# Nanobody variants against a YlxR family protein

Target, a YlxR family protein from Mycoplasmatota: MMKIENSITRKCVYTNQILPIDSLLRINKDKNNIIKVDWNLQLKGRGAYLIKDKNIILQALSKKIINKAFRMNVDKTIYNEIIKEVENYGW

Starting nanobody (VHH): QVQLVESGGGLVRPGGSLRLSCAASGSSLRLIIGGWYRQAPGKQRELVARILSDGSTDYADSVKGRFTISRDNAKNAVYLQMNSLKPEDTAVYYCNALIWISRVKEYWGQGTQVTVSS

Predicted structure:
Amino acid sequence: MMKIENSITRKCVYTNQILPIDSLLRINKDKNNIIKVDWNLQLKGRGAYLIKDKNIILQALSKKIINKAFRMNVDKTIYNEIIKEVENYGW
Amino acid sequence: QVQLVESGGGLVRPGGSLRLSCAASGSSLRLIIGGWYRQAPGKQRELVARILSDGSTDYADSVKGRFTISRDNAKNAVYLQMNSLKPEDTAVYYCNALIWISRVKEYWGQGTQVTVSS
């Protein structure tokens, strides 16, 4: 992947594509292991990134990508909350 | 199997306009991110414009206000409307796309020459 831009890049944890951060959705884990979607890149914590595309994100979530990204067992209720947020985003 | 077919380049006078087209050939594919890069002789390839699946766009500062990127999801196509062209826009323009078939892959077009000259 060619890096010819003046922007910060991150790897999509699902597809392994390296993209500018504004092309990615950030999922944040804070110091208390609370997991939330970081739509505005405002949250403090460890980030996991996915290509900002509805179908890719939903497929990644169905395969429990957050468990892999943060090396923890993430509860089903957290996944359901994130899926709902993604489905309701203005795609 | 997937090919990006570019068209619309050519020779134009300063102040003129061109419209570049890029269509992904193939079946059962979905365009995720489309974009245009350009490379002038002796220079590095640079991003010109990019459009995401949510419709948001990003432009190089040098083309803002003059170039407009758009997409047609039914045709899996990306377009670049280039207005108020300047000699410094002279370059080979490459279509670039992230496309989902069974997995996400990046594709590049062969390039189309744009020459802005008197």

The site combined the target's N-terminal loop, strand residues around Leu19, loops carrying Asp22, Asp53 and Trp91, and a helix bearing Asn55 and Ile56. Residues are numbered sequentially along each chain, without an antibody numbering scheme.

All structures and binding outcomes here were computed, not measured. Each variant was made from the running best and compared with it, and only improvements were carried forward.

## 1. Arg30 to Ile

Bearing Ile30 in CDR1, the binder was predicted to bind with about unchanged strength. Arg30 had formed a salt bridge with target Asp53 and lain against Asn55. The binder now docked differently, with Ile30 against target Met2, so the tie said little about the bridge's value.

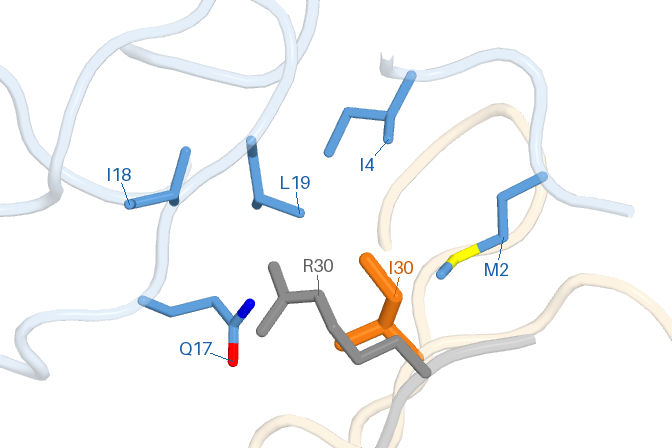
Arg30 to Ile near target Met2 and Ile4, with the old binder laid onto the new pose (old side chain gray, new orange, target residues blue). Throughout, dashed lines are the polar contacts of just the one model drawn; the text follows the consensus of the predictions, so the two can differ.

## 2. Arg50 to Lys

Put simply, Lys50 in CDR2 made the binder stick more tightly in the prediction. Arg50 had paired with target Glu5 and touched Pro20. The shorter lysine formed a salt bridge with Asp22 and a hydrogen bond with Ser23, perhaps fitting this acidic patch better. Binder Glu106 also gained hydrogen bonds to the backbone of target Met1 and Met2. This became the running best.

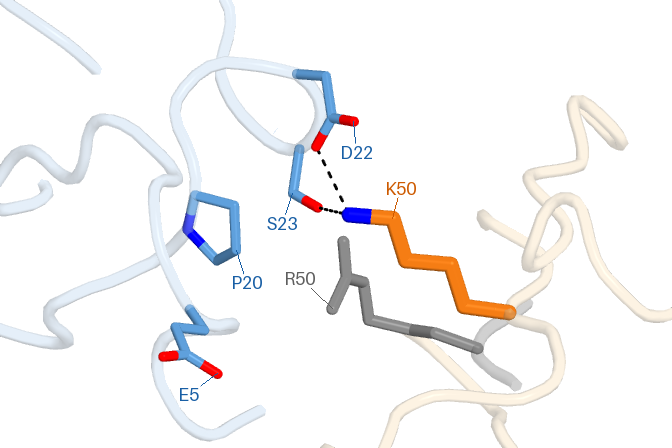
Arg50 to Lys, with target Glu5, Pro20, Asp22 and Ser23.

## 3. Arg30 to Tyr

The Tyr30 variant was predicted to associate about as readily as the running best. Tyrosine rested against target Asp53 and Asn55 and hydrogen-bonded to both, which may have offset the lost salt bridge. Arg30 stayed.

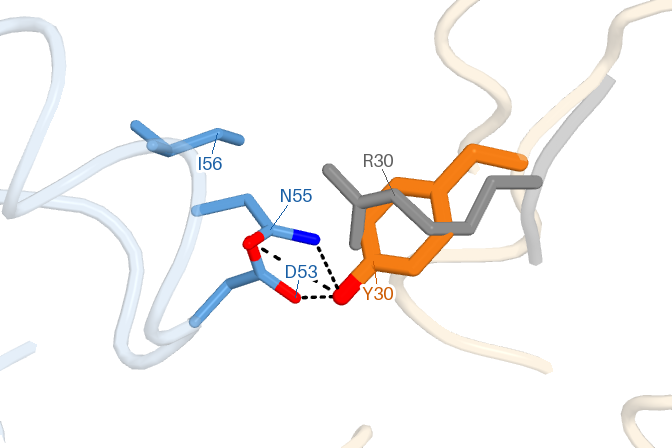
Arg30 to Tyr, with target Asp53, Asn55 and Ile56.

## 4. Leu98 to Val

For this binder, Val98 in CDR3 greatly hindered predicted binding. Leucine had nestled against target Leu19, which the shorter valine only grazed. The pose shifted and binder Glu106 lost target Met1, suggesting that leucine's reach helped seat the whole interface.

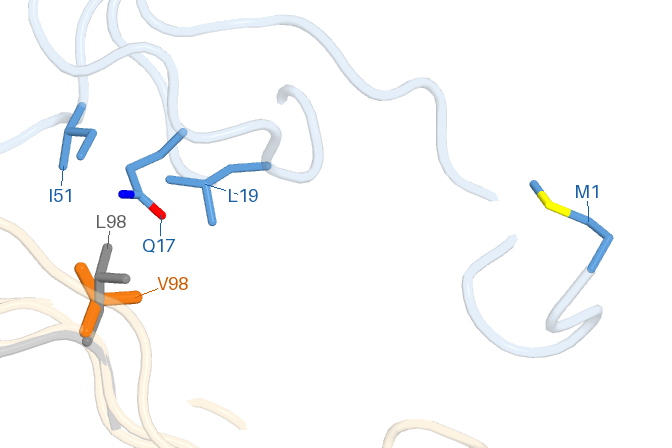
Leu98 to Val, with target Gln17, Leu19 and Ile51.

## 5. Asp58 to Asn

Swapping in Asn58 in CDR2 gave a stronger predicted binder. Asp58 had held its negative charge close to target Asp22. The neutral, similarly sized amide hydrogen-bonded to it instead, probably turning repulsion into attraction. Framework Tyr37 also gained contact with target Met1 and Ile4. The swap joined Lys50 in the running best.

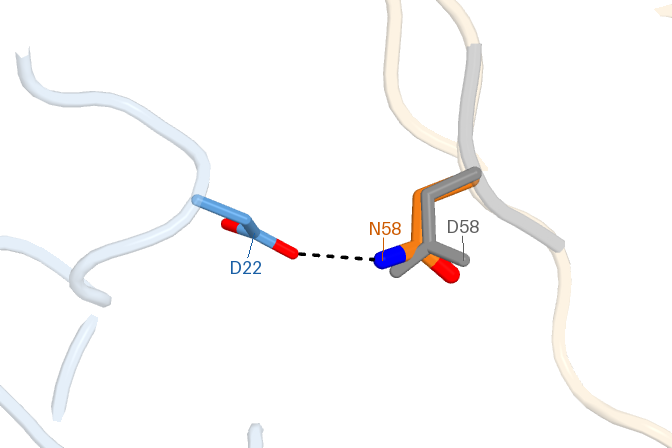
Asp58 to Asn, with target Asp22.

## 6. Leu52 to Thr

With Thr52 in CDR2, the modelled binder appeared to bind far less tightly. Both side chains touched target Ser23, so that contact did not explain the drop. Neighbouring binder Ser53 lost its hydrogen bond to the backbone of target Lys52, hinting that threonine's branching near the backbone disturbed the loop.

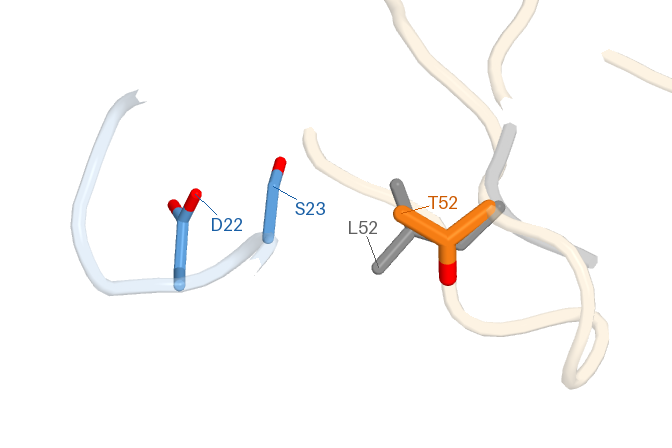
Leu52 to Thr, with target Asp22 and Ser23.

## 7. Ile32 to His

Bearing His32 in CDR1, the binder was predicted to bind far less strongly. Isoleucine had sat against target Asp53 and Ile56, whereas the variant could not be placed reliably. A polar ring may have suited this partly hydrophobic spot poorly.

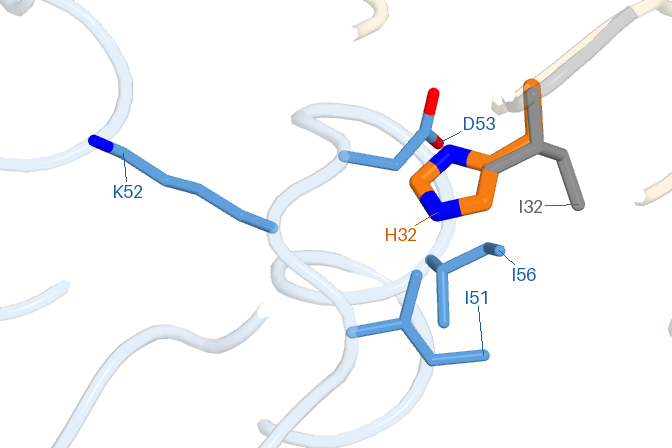
Ile32 to His, with target Ile51, Asp53 and Ile56.

## 8. Asp54 to Phe

Phe54 in CDR2 left the binder sticking much as before in the prediction. Aspartate had formed a salt bridge with target Lys52, hydrogen-bonded to Tyr89 and touched Tyr89 and Trp91. Phenylalanine lay against Lys52 and Trp91, plausibly making up for the polar bonds with nonpolar surface. Asp54 stayed.

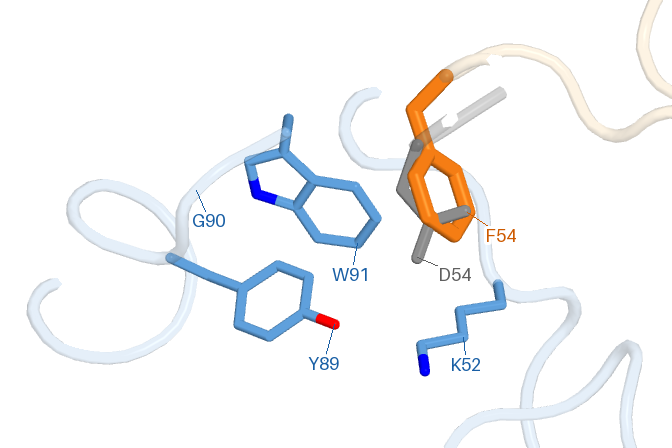
Asp54 to Phe, with target Lys52, Tyr89 and Trp91.

## 9. Ser102 to Gly

The Gly102 variant was predicted to associate more readily than the running best. Neither residue at this CDR3 position touched the target steadily, and binder Tyr37 and Glu106 lost contacts with target Met1, so the contacts did not explain the gain. Glycine may have eased the loop's turn. It joined Lys50 and Asn58 in the running best.

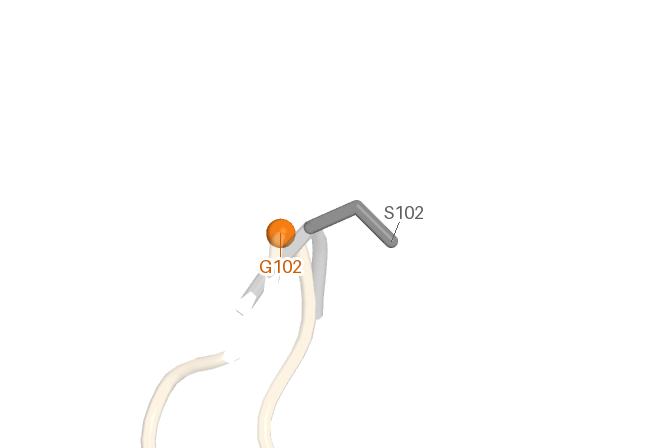
Ser102 to Gly, with no target residue close enough to draw.

## 10. Arg30 to Tyr

For this binder, now carrying Asn58 and Gly102, Tyr30 hindered predicted binding. Tyrosine again replaced the salt bridge to target Asp53 with a hydrogen bond, but this time missed Asn55. That may explain why a previously neutral swap now carried a cost.

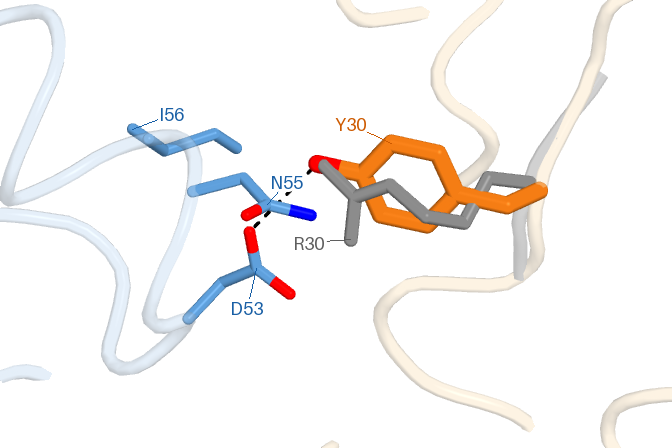
Arg30 to Tyr, with target Asp53, Asn55 and Ile56.

## 11. Lys50 to His

Swapping in His50 gave a far weaker predicted binder. By now Lys50 bridged both Glu5 and Asp22 of the target and hydrogen-bonded to Ser23. Histidine, shorter and mostly uncharged, probably could not do the same, and no dependable pose emerged.

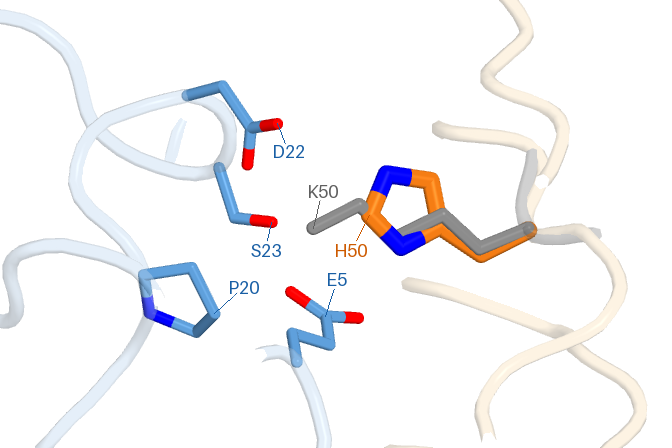
Lys50 to His, laid onto the earlier design's pose, with target Glu5, Asp22 and Ser23.

## 12. Lys50 to Gly

With Gly50, the modelled binder appeared to bind far less tightly, and its placement was uncertain. Glycine offered no side chain to target Glu5, Asp22 or Ser23. Together with histidine, it suggested that this patch needed a long, positive partner.

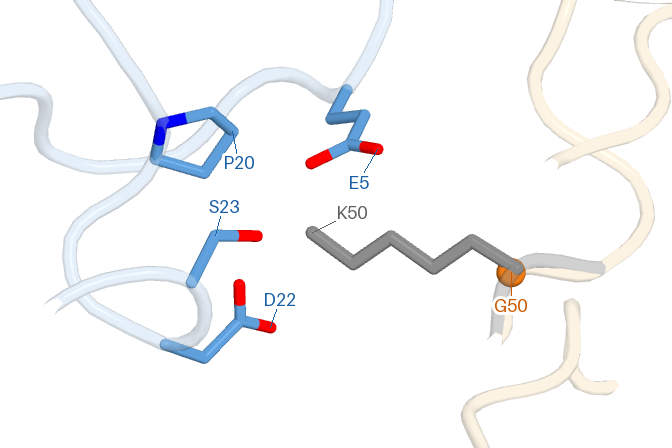
Lys50 to Gly, laid onto the earlier design's pose, with target Glu5, Asp22 and Ser23.

## 13. Ile32 to Lys

Bearing Lys32, the binder was predicted to bind far less strongly. Lysine gained a salt bridge with target Asp53 and a hydrogen bond with Asn55, but lost Ile56, and the binder docked differently. As with histidine, polarity seemed a poor substitute for isoleucine's hydrophobic fit.

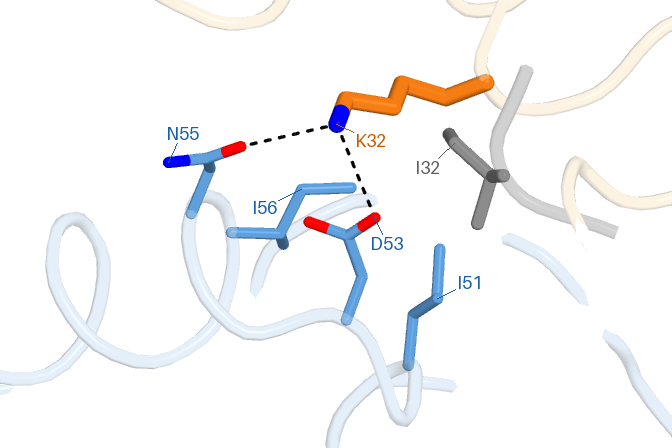
Ile32 to Lys, with target Asp53, Asn55 and Ile56.

## 14. Asp54 to Ser

Put simply, Ser54 loosened the binder's predicted grip. Serine still touched target Trp91 but lost the bonds to Lys52 and Tyr89. Unlike phenylalanine, it presumably had too little surface to compensate.

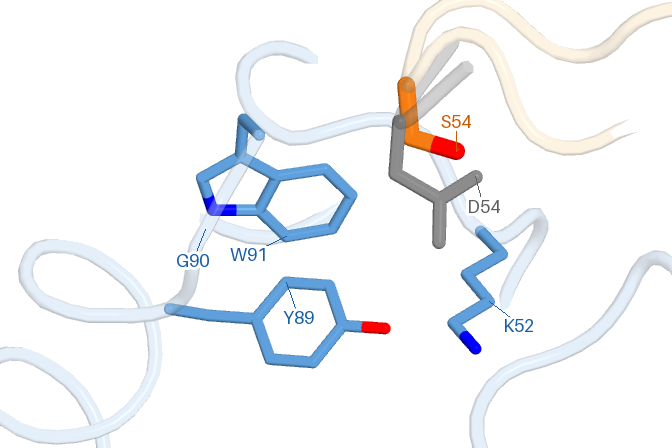
Asp54 to Ser, with target Lys52, Tyr89 and Trp91.

## 15. Leu52 to Asn

The Asn52 variant was predicted to associate about as readily as the running best. Leucine by now only brushed target Asp22, Ser23 and Lys52. Asparagine hydrogen-bonded to Ser23 and the Asp22 backbone without a net gain. Its leucine-like shape may explain why it was tolerated where threonine was not. Leu52 stayed.

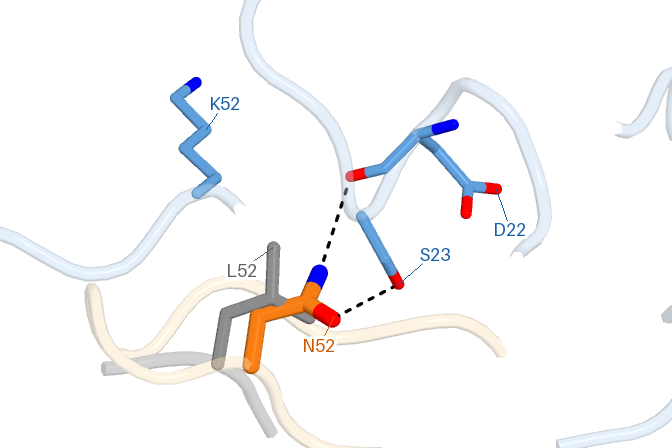
Leu52 to Asn, with target Asp22, Ser23 and Lys52.

## 16. Ser53 to Glu

For this binder, Glu53 in CDR2 greatly hindered predicted binding. Serine had hydrogen-bonded to target Asp53, while the variant found no convincing pose. Glutamate probably brought both excess bulk and a repelling charge to that aspartate.

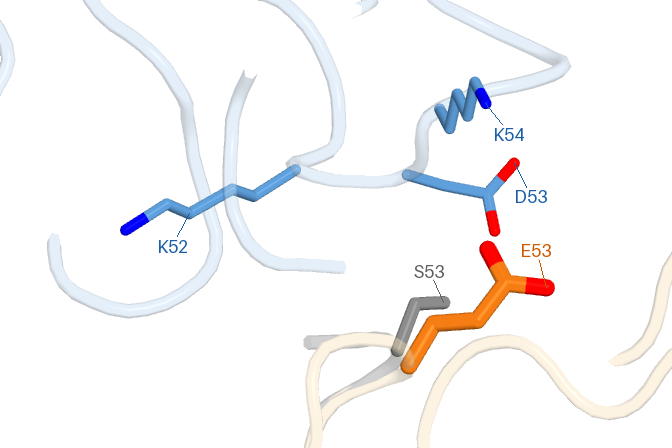
Ser53 to Glu, laid onto the earlier design's pose, with target Lys52, Asp53 and Lys54.

## 17. Asp54 to Asn

Swapping in Asn54 left a weaker predicted binder. Asparagine kept the hydrogen bond to target Tyr89 and the contacts with Tyr89 and Trp91, but lost the salt bridge to Lys52. This pointed to the charge as what aspartate added.

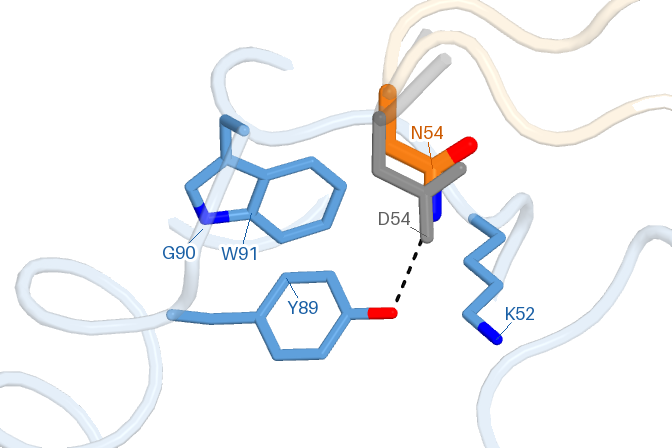
Asp54 to Asn, with target Lys52, Tyr89 and Trp91.

## The best design and what the target wants

The best design carried Lys50, Asn58 and Gly102. It was predicted to bind far better than the starting nanobody, with a confidently modelled interface.

Final sequence: QVQLVESGGGLVRPGGSLRLSCAASGSSLRLIIGGWYRQAPGKQRELVAKILSDGSTNYADSVKGRFTISRDNAKNAVYLQMNSLKPEDTAVYYCNALIWIGRVKEYWGQGTQVTVSS

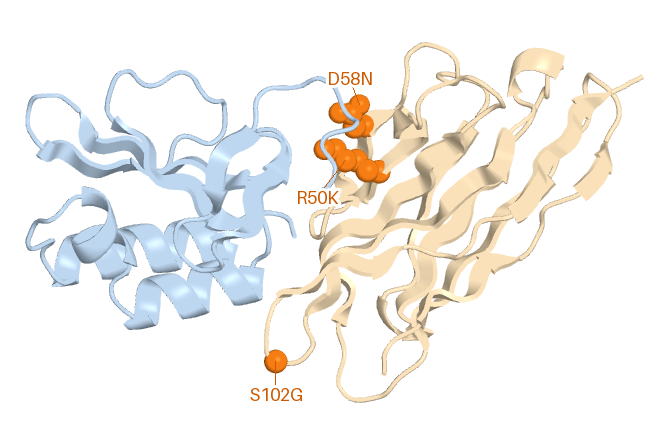
The final complex, with the target pale blue, the binder pale orange and the side chains that differ from the start as orange spheres.

The predictions favored matching the target's charges. Binder Lys50 suited target Glu5 and Asp22, with neutral Asn58 also meeting Asp22. Binder Arg30 and the small Ser53 served target Asp53. Binder Asp54 paired with target Lys52, and only phenylalanine matched it among the replacements tried.

They also favored hydrophobic side chains of the right reach: binder Ile32 against target Ile56, and Leu98 against target Leu19 and Ile51. Binder position 52 accepted leucine or asparagine, and glycine was preferred to serine at 102, away from the target.

The changes to avoid, on these predictions, were acidic side chains facing target Asp22 or Asp53 and, in the binder, polar residues at 32, short uncharged ones at 50, threonine at 52, small neutral ones at 54 and a shorter side chain at 98.